# Mutating a nanobody against Arabidopsis RIBF1

The target is chloroplastic FAD synthetase 1 (RIBF1) from Arabidopsis thaliana.

Target sequence: AEGLSPVAGGIVALGKFDALHIGHRELAIQAARIGTPYLLSFVGLAEVLGWKPRAPIVAKCDRKRVLSSWASYCGNIAPVEFEIEFASVRHLNPQQFVEKLSRELRVCGVVAGENYRFGYRASGDASELVRLCKDFGISAYIINSVMDKNQVSVNTEEEDSKSKERGQVSSTRVRHALAAGDVRYVTELLGRPHRVISRTRTQDLTSKRGRISLQTSSLLNLPPGNGVYKACSLIVGDKHPISCKVIVDTSNLYIETEEERFHNSDESQEFQLLGIEFG

Starting nanobody, numbered sequentially like the target: ELQLVESGGGLVQAGGSLTVSCAASGRTFEDYAMGWSRQAPGKERELVAGITSGGDTYYADTVKGRFTISRDNAKNTLYLQMNSLKPEDTAMYYCAAKPSYWYDSYDDYDYWGQGTQVTVSG

The two are predicted to dock like this:
């Protein structure tokens, strides 16, 4: 038989999932309440559309760790990310896309936010998704937007059906908060501390007078803006995090710690991945 | 790279009308969903109107019935016709773009202009 889709029988959250912020997490939580949760995302978008590349908010190599951390919210089942080449779906109209979900991918259900749009030129909306899914035998669930926690913290119990775009969690809010150096706010939006990954030469892991110096060009994802961050953690391999201070400037990132050298460096590798958590 | 430049802002009396426009330069204007956001002093940016590549529109409740968004793909230009203006509409108005192919409910606009000021007096 033709090979089974990795998402066959599952409940697929639909979106792009760039930041894996608390709004994206809510889609996964809702999928998990219905069945086996997956995130369906696209690769190759920038190339196909001619976009200027941007540093990702979450390093590709760090995405599985983030999703694993959602297991406690998802009934102890970490959602799995399934990637589709955007070129293969770019020109599908809404019906063709839902047909692909049903007949090729064989999903049982989908979860999408209320502002979801899909299909060529975004011609399908959430209500059309529900209608088409019914026609193809797929369950569809539309989820209300997650609002920025700051608005909820004003201790108001009224319905807020009118302000979704104002104060909605978003990747743009995350990027702006990072640029401002507001790592506490970033933590609120992401539901976790922001982790920056560096591909670092092994020889550079040795502290020189209590400081490790990295070029910002070695970072695999977006750092916070220029500034001094005193409550950070350095992660090397599977070791316990090391408390540190991080100084970010335009060209360099400096990590200051009391430890002059990291134990158990793997000297057989020319490069290693280094994690830096802010906040 | 997509670049967006707004124009047409100014001072208008309450009850009046104004059209702002946004000229886009770049390869694939028609591949983008476009929108207008506004930001009043001391307030967060608010999306007031959007239009997909295919022409579907949406509006914030605060402007529905008063504002009309439109696009001219041949001229790479986005418009916002604002009628029955109120002092509360005073803000810097920004043209914005995001991919029109697919987006989740948490996608935000990635490309922004520098804005044009609209001031409603009276």
């Amino acid at each position: 038989a033709e090979g089974l889709s990795p998402v066959a029988g599952g409940i697929v959250a639909l979106g792009k999932f760039d930041a894996l912020h608390i709004g994206h997490r809510e889609l996964a939580i809702q999928a998990a309440r219905i069945g086996t949760p997956y995130l369906l995302s696209f690769v190759g978008l920038a190339e196909v559309l001619g976009w200027k590349p941007r540093a990702p908010i979450v390093a590709k190599c760090d995405r599985k760790r983030v999703l694993s951390s959602w297991a406690s919210y998802c009934g102890n089942i970490a959602p799995v990310e399934f990637e589709i080449e955007f070129a293969s779906v770019r020109h599908l109209n809404p019906q063709q896309f839902v047909e692909k979900l049903s007949r090729e991918l064989r999903v049982c259900g989908v979860v999408a936010g209320e502002n979801y749009r899909f299909g060529y030129r975004a011609s399908g909306d959430a209500s059309e998704l529900v209608r088409l899914c019914k026609d193809f035998g797929i369950s569809a669930y539309i989820i209300n937007s997650v609002m920025d926690k700051n608005q909820v913290s004003v201790n108001t119990e009224e319905e807020d059906s009118k302000s979704k775009e104002r104060g909605q969690v978003s990747s743009t809010r995350v990027r702006h908060a990072l640029a401002a150096g507001d790592v506490r706010y970033v933590t609120e939006l992401l539901g976790r501390p922001h982790r920056v990954i560096s591909r670092t030469r092994t020889q550079d892991l040795t502290s020189k007078r209590g400081r490790i110096s990295l070029q910002t060009s070695s970072l695999l994802n977006l750092p916070p803006g220029n500034g001094v961050y005193k409550a950070c953690s350095l992660i090397v391999g599977d070791k316990h995090p090391i408390s540190c201070k991080v100084i970010v400037d335009t060209s360099n990132l400096y990590i200051e710690t009391e430890e002059e050298r990291f134990h158990n460096s793997d000297e057989s590798q020319e490069f290693q991945l280094l994690g830096i958590e802010f906040g | 790279e997509l670049q967006l430049v707004e124009s047409g802002g100014g001072l208008v009396q309450a009850g009046g009308s104004l059209t702002v426009s946004c000229a886009a330069s770049g390869r694939t204007f028609e591949d983008y969903a476009m929108g207008w956001s506004r930001q009043a002093p001391g307030k967060e940016r608010e999306l007031v109107a959007g239009i997909t590549s295919g022409g579907d529109t949406y509006y914030a409740d605060t402007v529905k019935g008063r504002f009309t968004i439109s696009r001219d793909n041949a001229k790479n230009t986005l418009y916002l016709q604002m009628n029955s203006l109120k002092p509360e509409d005073t803000a810097m108005y920004y043209c914005a773009a995001k991919p029109s192919y697919w987006y989740d409910s948490y996608d935000d606009y990635d490309y922004w202009g520098q804005g044009t000021q609209v001031t409603v007096s009276g």

All structures and effects on binding are computational predictions, not measurements.

## Trial 1

Mutating binder Glu30 to Ser and Asp56 to Ser is predicted to weaken binding. These CDR1 and CDR2 acids form salt bridges with target Arg121 and Arg117, respectively. The starting design may rely on that charge pairing, but the mutant cannot be placed reliably.

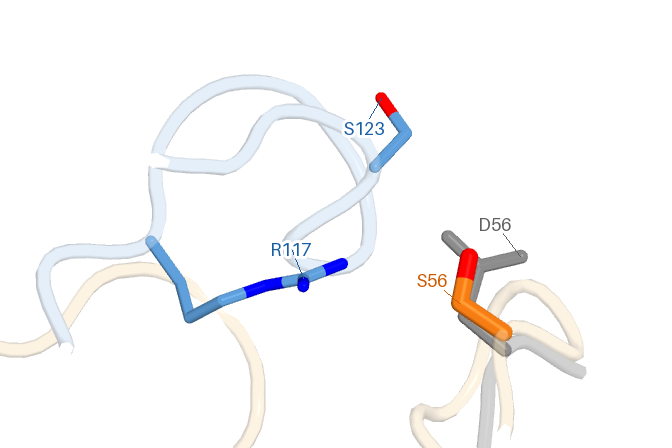
Asp56 to Ser, with the old side chain gray, the new one orange, and target Arg117 and Ser123 blue. Only one of the repeated predictions is pictured each time, with dashes for its possible hydrogen bonds; the description keeps to bonds found in a majority of the models.

## Trial 2

With Asp56 to Ser, Ser105 to Leu and Tyr106 to Ser, predicted affinity is essentially unchanged, so the starting design stays. The binder shifts, and Leu105 touches target Arg117 and pairs backbones with Asn115. Ser106 hydrogen-bonds to target Gln168. These gains may offset losing the Asp56 salt bridge and Tyr106's broad packing.

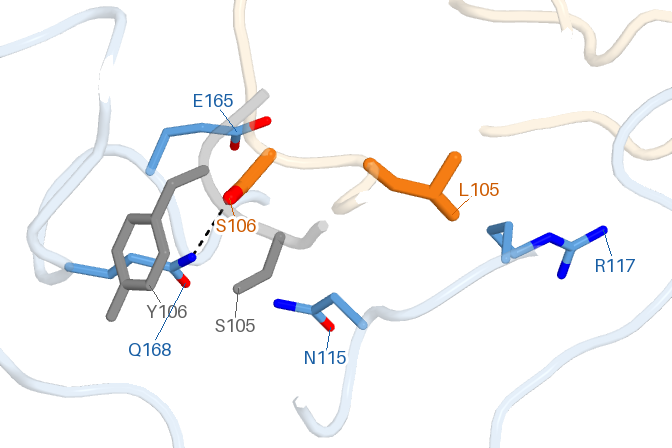
Tyr106 to Ser and Ser105 to Leu near target Asn115, Arg117 and Gln168, with the old binder superimposed on the new pose.

## Trial 3

Together, Tyr32 to Leu, Thr52 to Asp, Ser100 to Glu, Tyr101 to Leu and Trp102 to Ile are computed to be unfavorable. The original Trp102 nestles among target Phe42, Phe86, Val89, Phe97 and Phe118, a hydrophobic pocket that isoleucine may underfill. With no dependable pose and five simultaneous mutations, the cause remains uncertain.

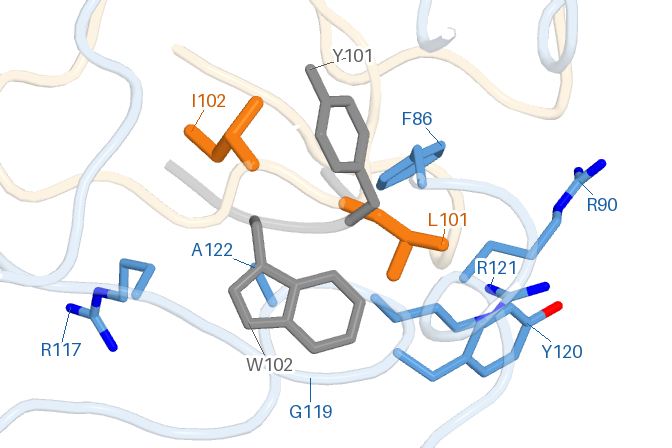
Tyr101 to Leu and Trp102 to Ile near target Phe86, Arg90 and Gly119.

## Trial 4

Combining Glu30 to Ser, Ser53 to Tyr, Asp56 to Ser, Ser105 to Leu and Tyr106 to Ser makes predicted binding slightly stronger. In a shifted pose, Tyr53 lies against target Arg121, as serine did, Leu105 meets target Arg117, and Ser106 hydrogen-bonds to target Asn115 and Gln168. Only positions 30 and 53 differ from trial 2, and an aromatic ring may suit arginine's flat, charged end. This becomes the best design so far.

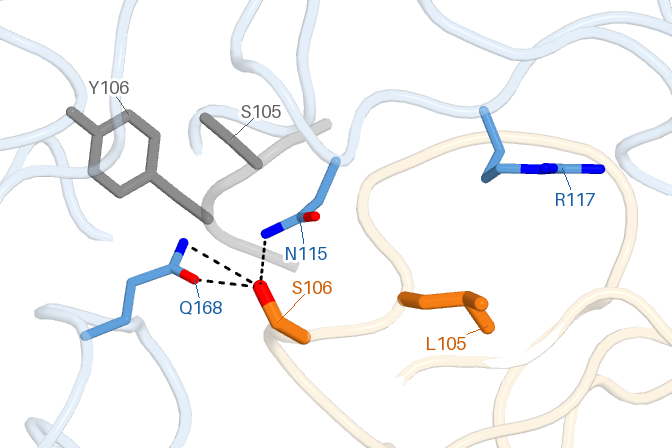
Tyr106 to Ser and Ser105 to Leu near target Asn115, Arg117 and Gln168, with the old binder overlaid on the new pose.

## Trial 5

After Tyr53 to Asp and Gly54 to Ser, predicted affinity falls slightly. Asp53 keeps the contact with target Arg121 and adds a salt bridge, while Ser54 only grazes that arginine. The contacts do not explain the decline.

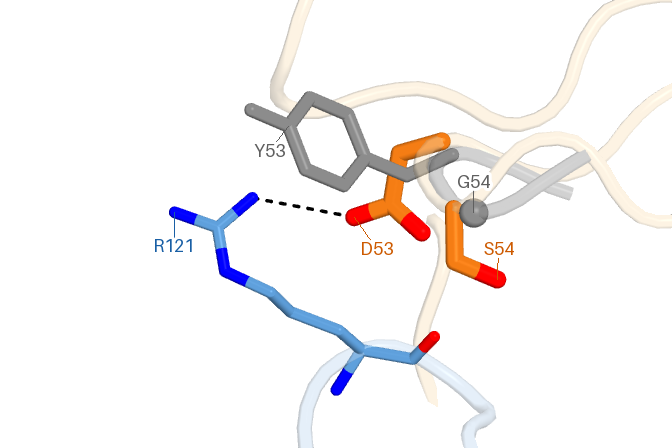
Tyr53 to Asp and Gly54 to Ser beside target Arg121.

## Trial 6

Reverting Tyr53 to Ser and Ser56 to Asp probably lowers predicted affinity. Asp56 recovers its salt bridge with target Arg117, but Ser53 scarcely reaches target Arg121. The ring's packing may be worth more than the restored charge pair.

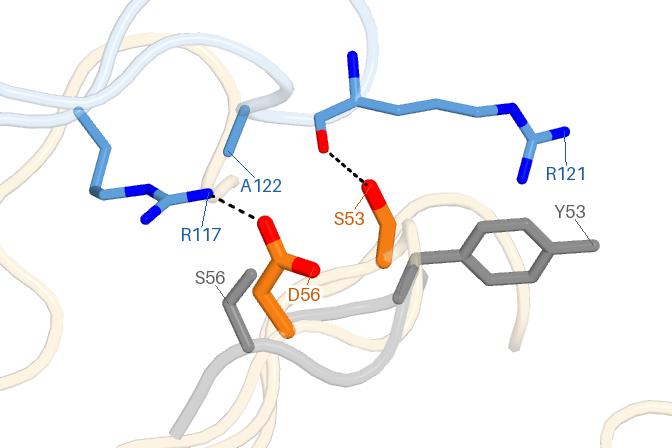
Tyr53 to Ser and Ser56 to Asp near target Arg117 and Arg121.

## Trial 7

With Tyr101 to Glu alone, predicted affinity rises sharply. The CDR3 tyrosine contacts target Leu49, Phe86, Tyr120 and Arg121, whereas glutamate rests against Arg121 and Ala122. Binder Asp31 also gains a salt bridge to target Arg121. Negative charge plausibly suits this basic neighborhood, although Glu101 forms no salt bridge itself. The mutation is carried forward.

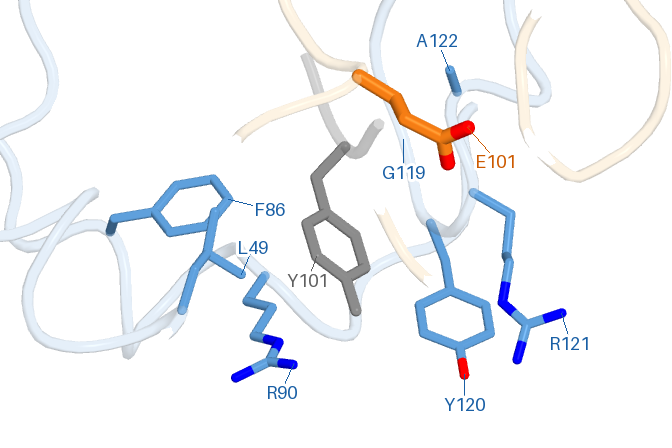
Tyr101 to Glu among target Leu49, Phe86, Arg121 and Ala122.

## Trial 8

Tyr53 to Ser, Glu101 to Tyr and Asp108 to Glu are predicted to weaken binding greatly. Beforehand, Tyr53 and Glu101 touch target Arg121, and Asp108 touches target Lys16 and Thr172. The mutant's placement is uncertain, but undoing trial 7 likely contributes.

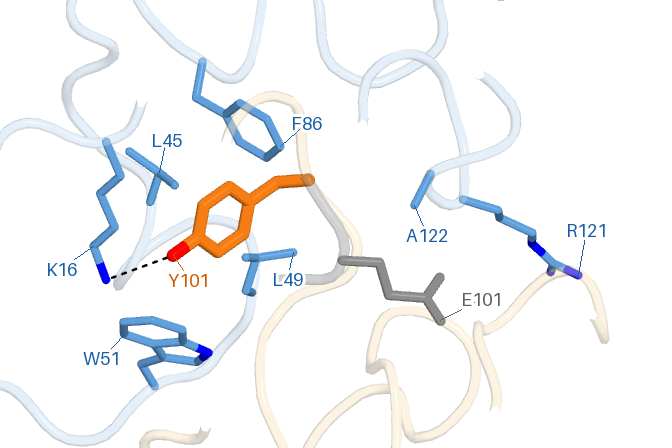
Glu101 to Tyr near target Lys16, Leu49, Phe86 and Arg121.

## Trial 9

For Tyr53 to Ser, Glu101 to Tyr and Leu105 to Tyr, predicted affinity is much lower. The binder moves, bringing Tyr101 against target Phe86 and Val89. Position 105 trades its backbone bond with target Asn115 for contacts with His21, Gly23 and Gln168, and binder Asp31 loses its bridge to target Arg121. The new aromatic packing apparently cannot compensate.

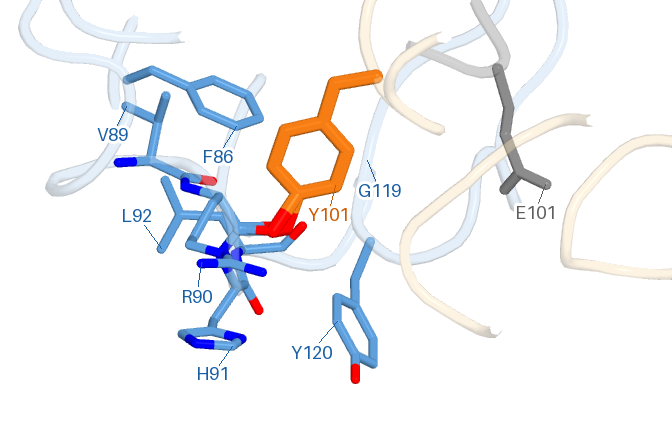
Glu101 to Tyr near target Phe86, Val89 and Tyr120, with the old binder superimposed on the new pose.

## Trial 10

Arg27 to Phe, Tyr53 to Ser and Glu101 to Tyr leave predicted binding far weaker. In CDR1, Arg27 hydrogen-bonds to the target backbone at Leu49 and Gly50, whereas Phe27 makes no lasting contact. Tyr101 returns to target Leu49 and Phe86, and binder Asp31 again loses its Arg121 bridge. The reversions shared with trials 8 and 9 are the likeliest cause.

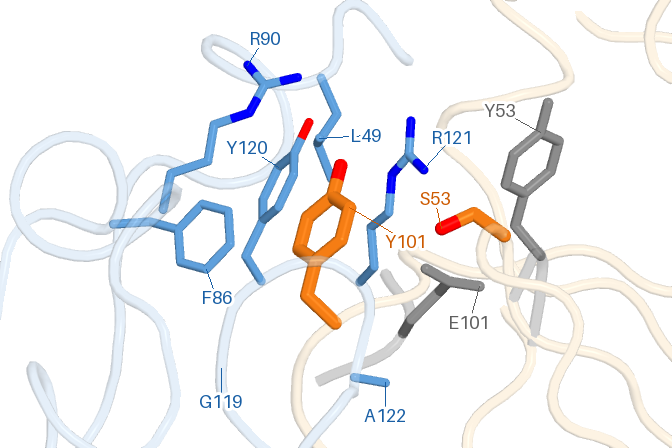
Glu101 to Tyr and Tyr53 to Ser near target Leu49, Phe86 and Arg121.

## Trial 11

With Tyr53 to Ser, Glu101 to Tyr and Tyr109 to Phe, predicted affinity falls steeply. No trustworthy pose emerges. Tyr109 bonds to target Thr172 through its backbone, which phenylalanine could also do, so suspicion again rests on the reversions.

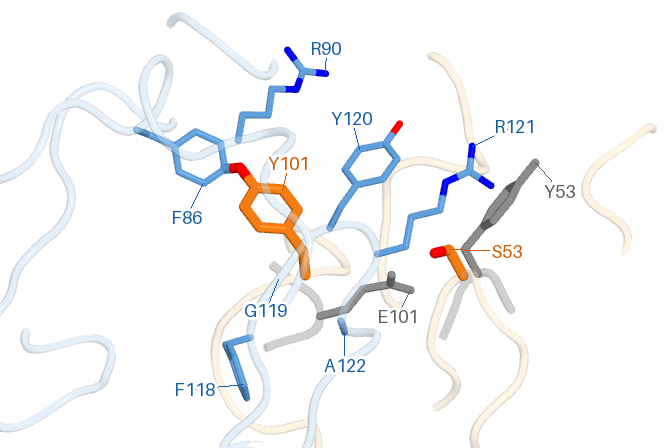
Glu101 to Tyr and Tyr53 to Ser near target Phe86 and Arg121, with the old binder overlaid on the new pose.

## Trial 12

Arg27 to Phe, Gly50 to Ala, Glu101 to Tyr, Tyr103 to Glu and Tyr109 to Phe are together predicted to strengthen binding. Glu103 gives up tyrosine's contacts with target Gly15, Phe42 and Leu45, but still touches Lys16 and pairs backbones with Arg117. Tyr101 now lies against target Lys16, Leu45 and Leu49. Binder Phe27 and Ala50 make no persistent contact, and Phe109 keeps the backbone bond to target Thr172.

Unlike in trials 8 to 11, Tyr53 stays, and Glu103 may replace the charge lost at 101, though neither effect is isolated. This is now the best design so far.

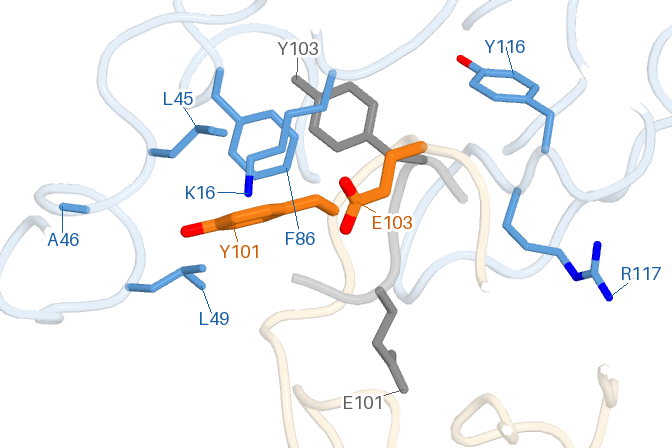
Tyr103 to Glu and Glu101 to Tyr near target Lys16, Leu45, Leu49 and Arg117.

## Trial 13

Ser100 to Glu is computed to be slightly unfavorable. Glutamate keeps serine's contact with target Arg121 and adds Ala122, while binder Thr52 loses touch with target Arg117. The value of an extra acid seems to depend on its position.

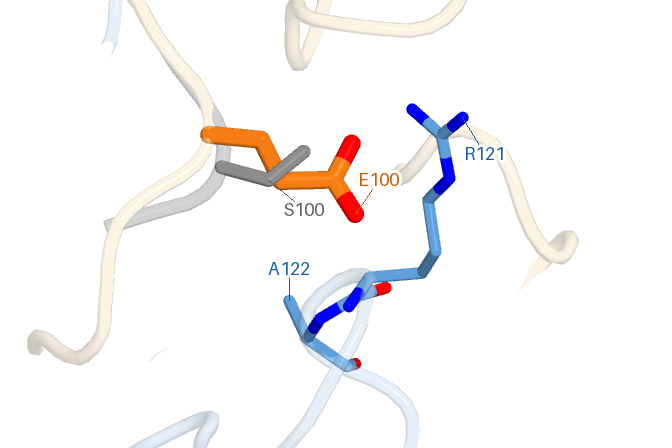
Ser100 to Glu beside target Arg121 and Ala122.

## Trial 14

After Lys98 to Gly and Glu103 to Tyr, predicted binding is weaker. Lys98 has no stable target contact, and glycine merely brushes target Trp51. Tyr103 preserves the backbone bond with target Arg117 but removes the charge beside Lys16, and binder Asp108 loses its bridge to target Arg175. Either lost charge or a more flexible CDR3 could be responsible.

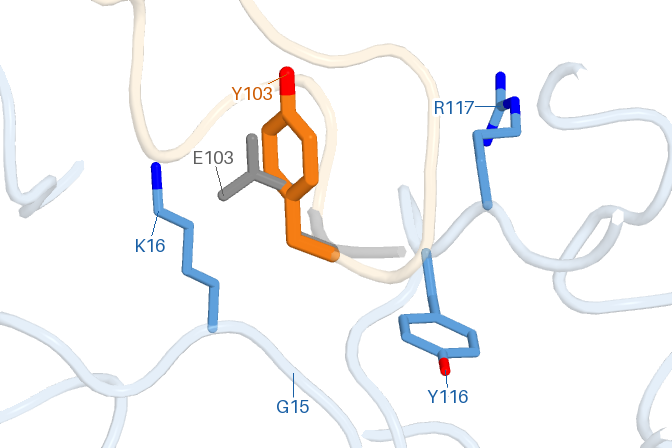
Glu103 to Tyr near target Gly15, Lys16 and Arg117.

## Final design

The design from trial 12 is the best overall, with far higher predicted affinity than the start.

Final sequence: ELQLVESGGGLVQAGGSLTVSCAASGFTFSDYAMGWSRQAPGKERELVAAITYGGSTYYADTVKGRFTISRDNAKNTLYLQMNSLKPEDTAMYYCAAKPSYWEDLSDDFDYWGQGTQVTVSG

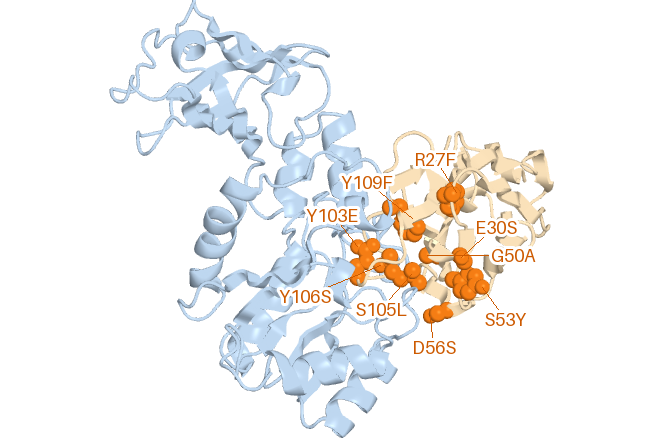
The final complex, with the target pale blue, the binder pale orange, and side chains that differ from the start as orange spheres.

## What this target wants from a binder

The predictions favor a CDR3 with an aromatic anchor and well-placed acids. Binder Trp102 fills the target's phenylalanine-rich pocket, although it is never mutated alone. Glutamate is favored at 101, beside target Arg121, or apparently at 103, beside target Lys16. Binder Asp31, Asp108 and Asp110 supply salt bridges to the basic surface, while positions 103 and 105 pair backbones with target Arg117 and Asn115.

The favored designs also carry an aromatic Tyr53 against target Arg121, an aliphatic Leu105 and a small, polar Ser106, all introduced as part of one set. The predictions argue against shrinking the aromatics at 32, 101 and 102 together, and against leaving both 101 and 103 without an acid. They also discourage adding charge indiscriminately, since variants with Asp53 or Glu100 have slightly lower predicted affinity despite touching a target arginine.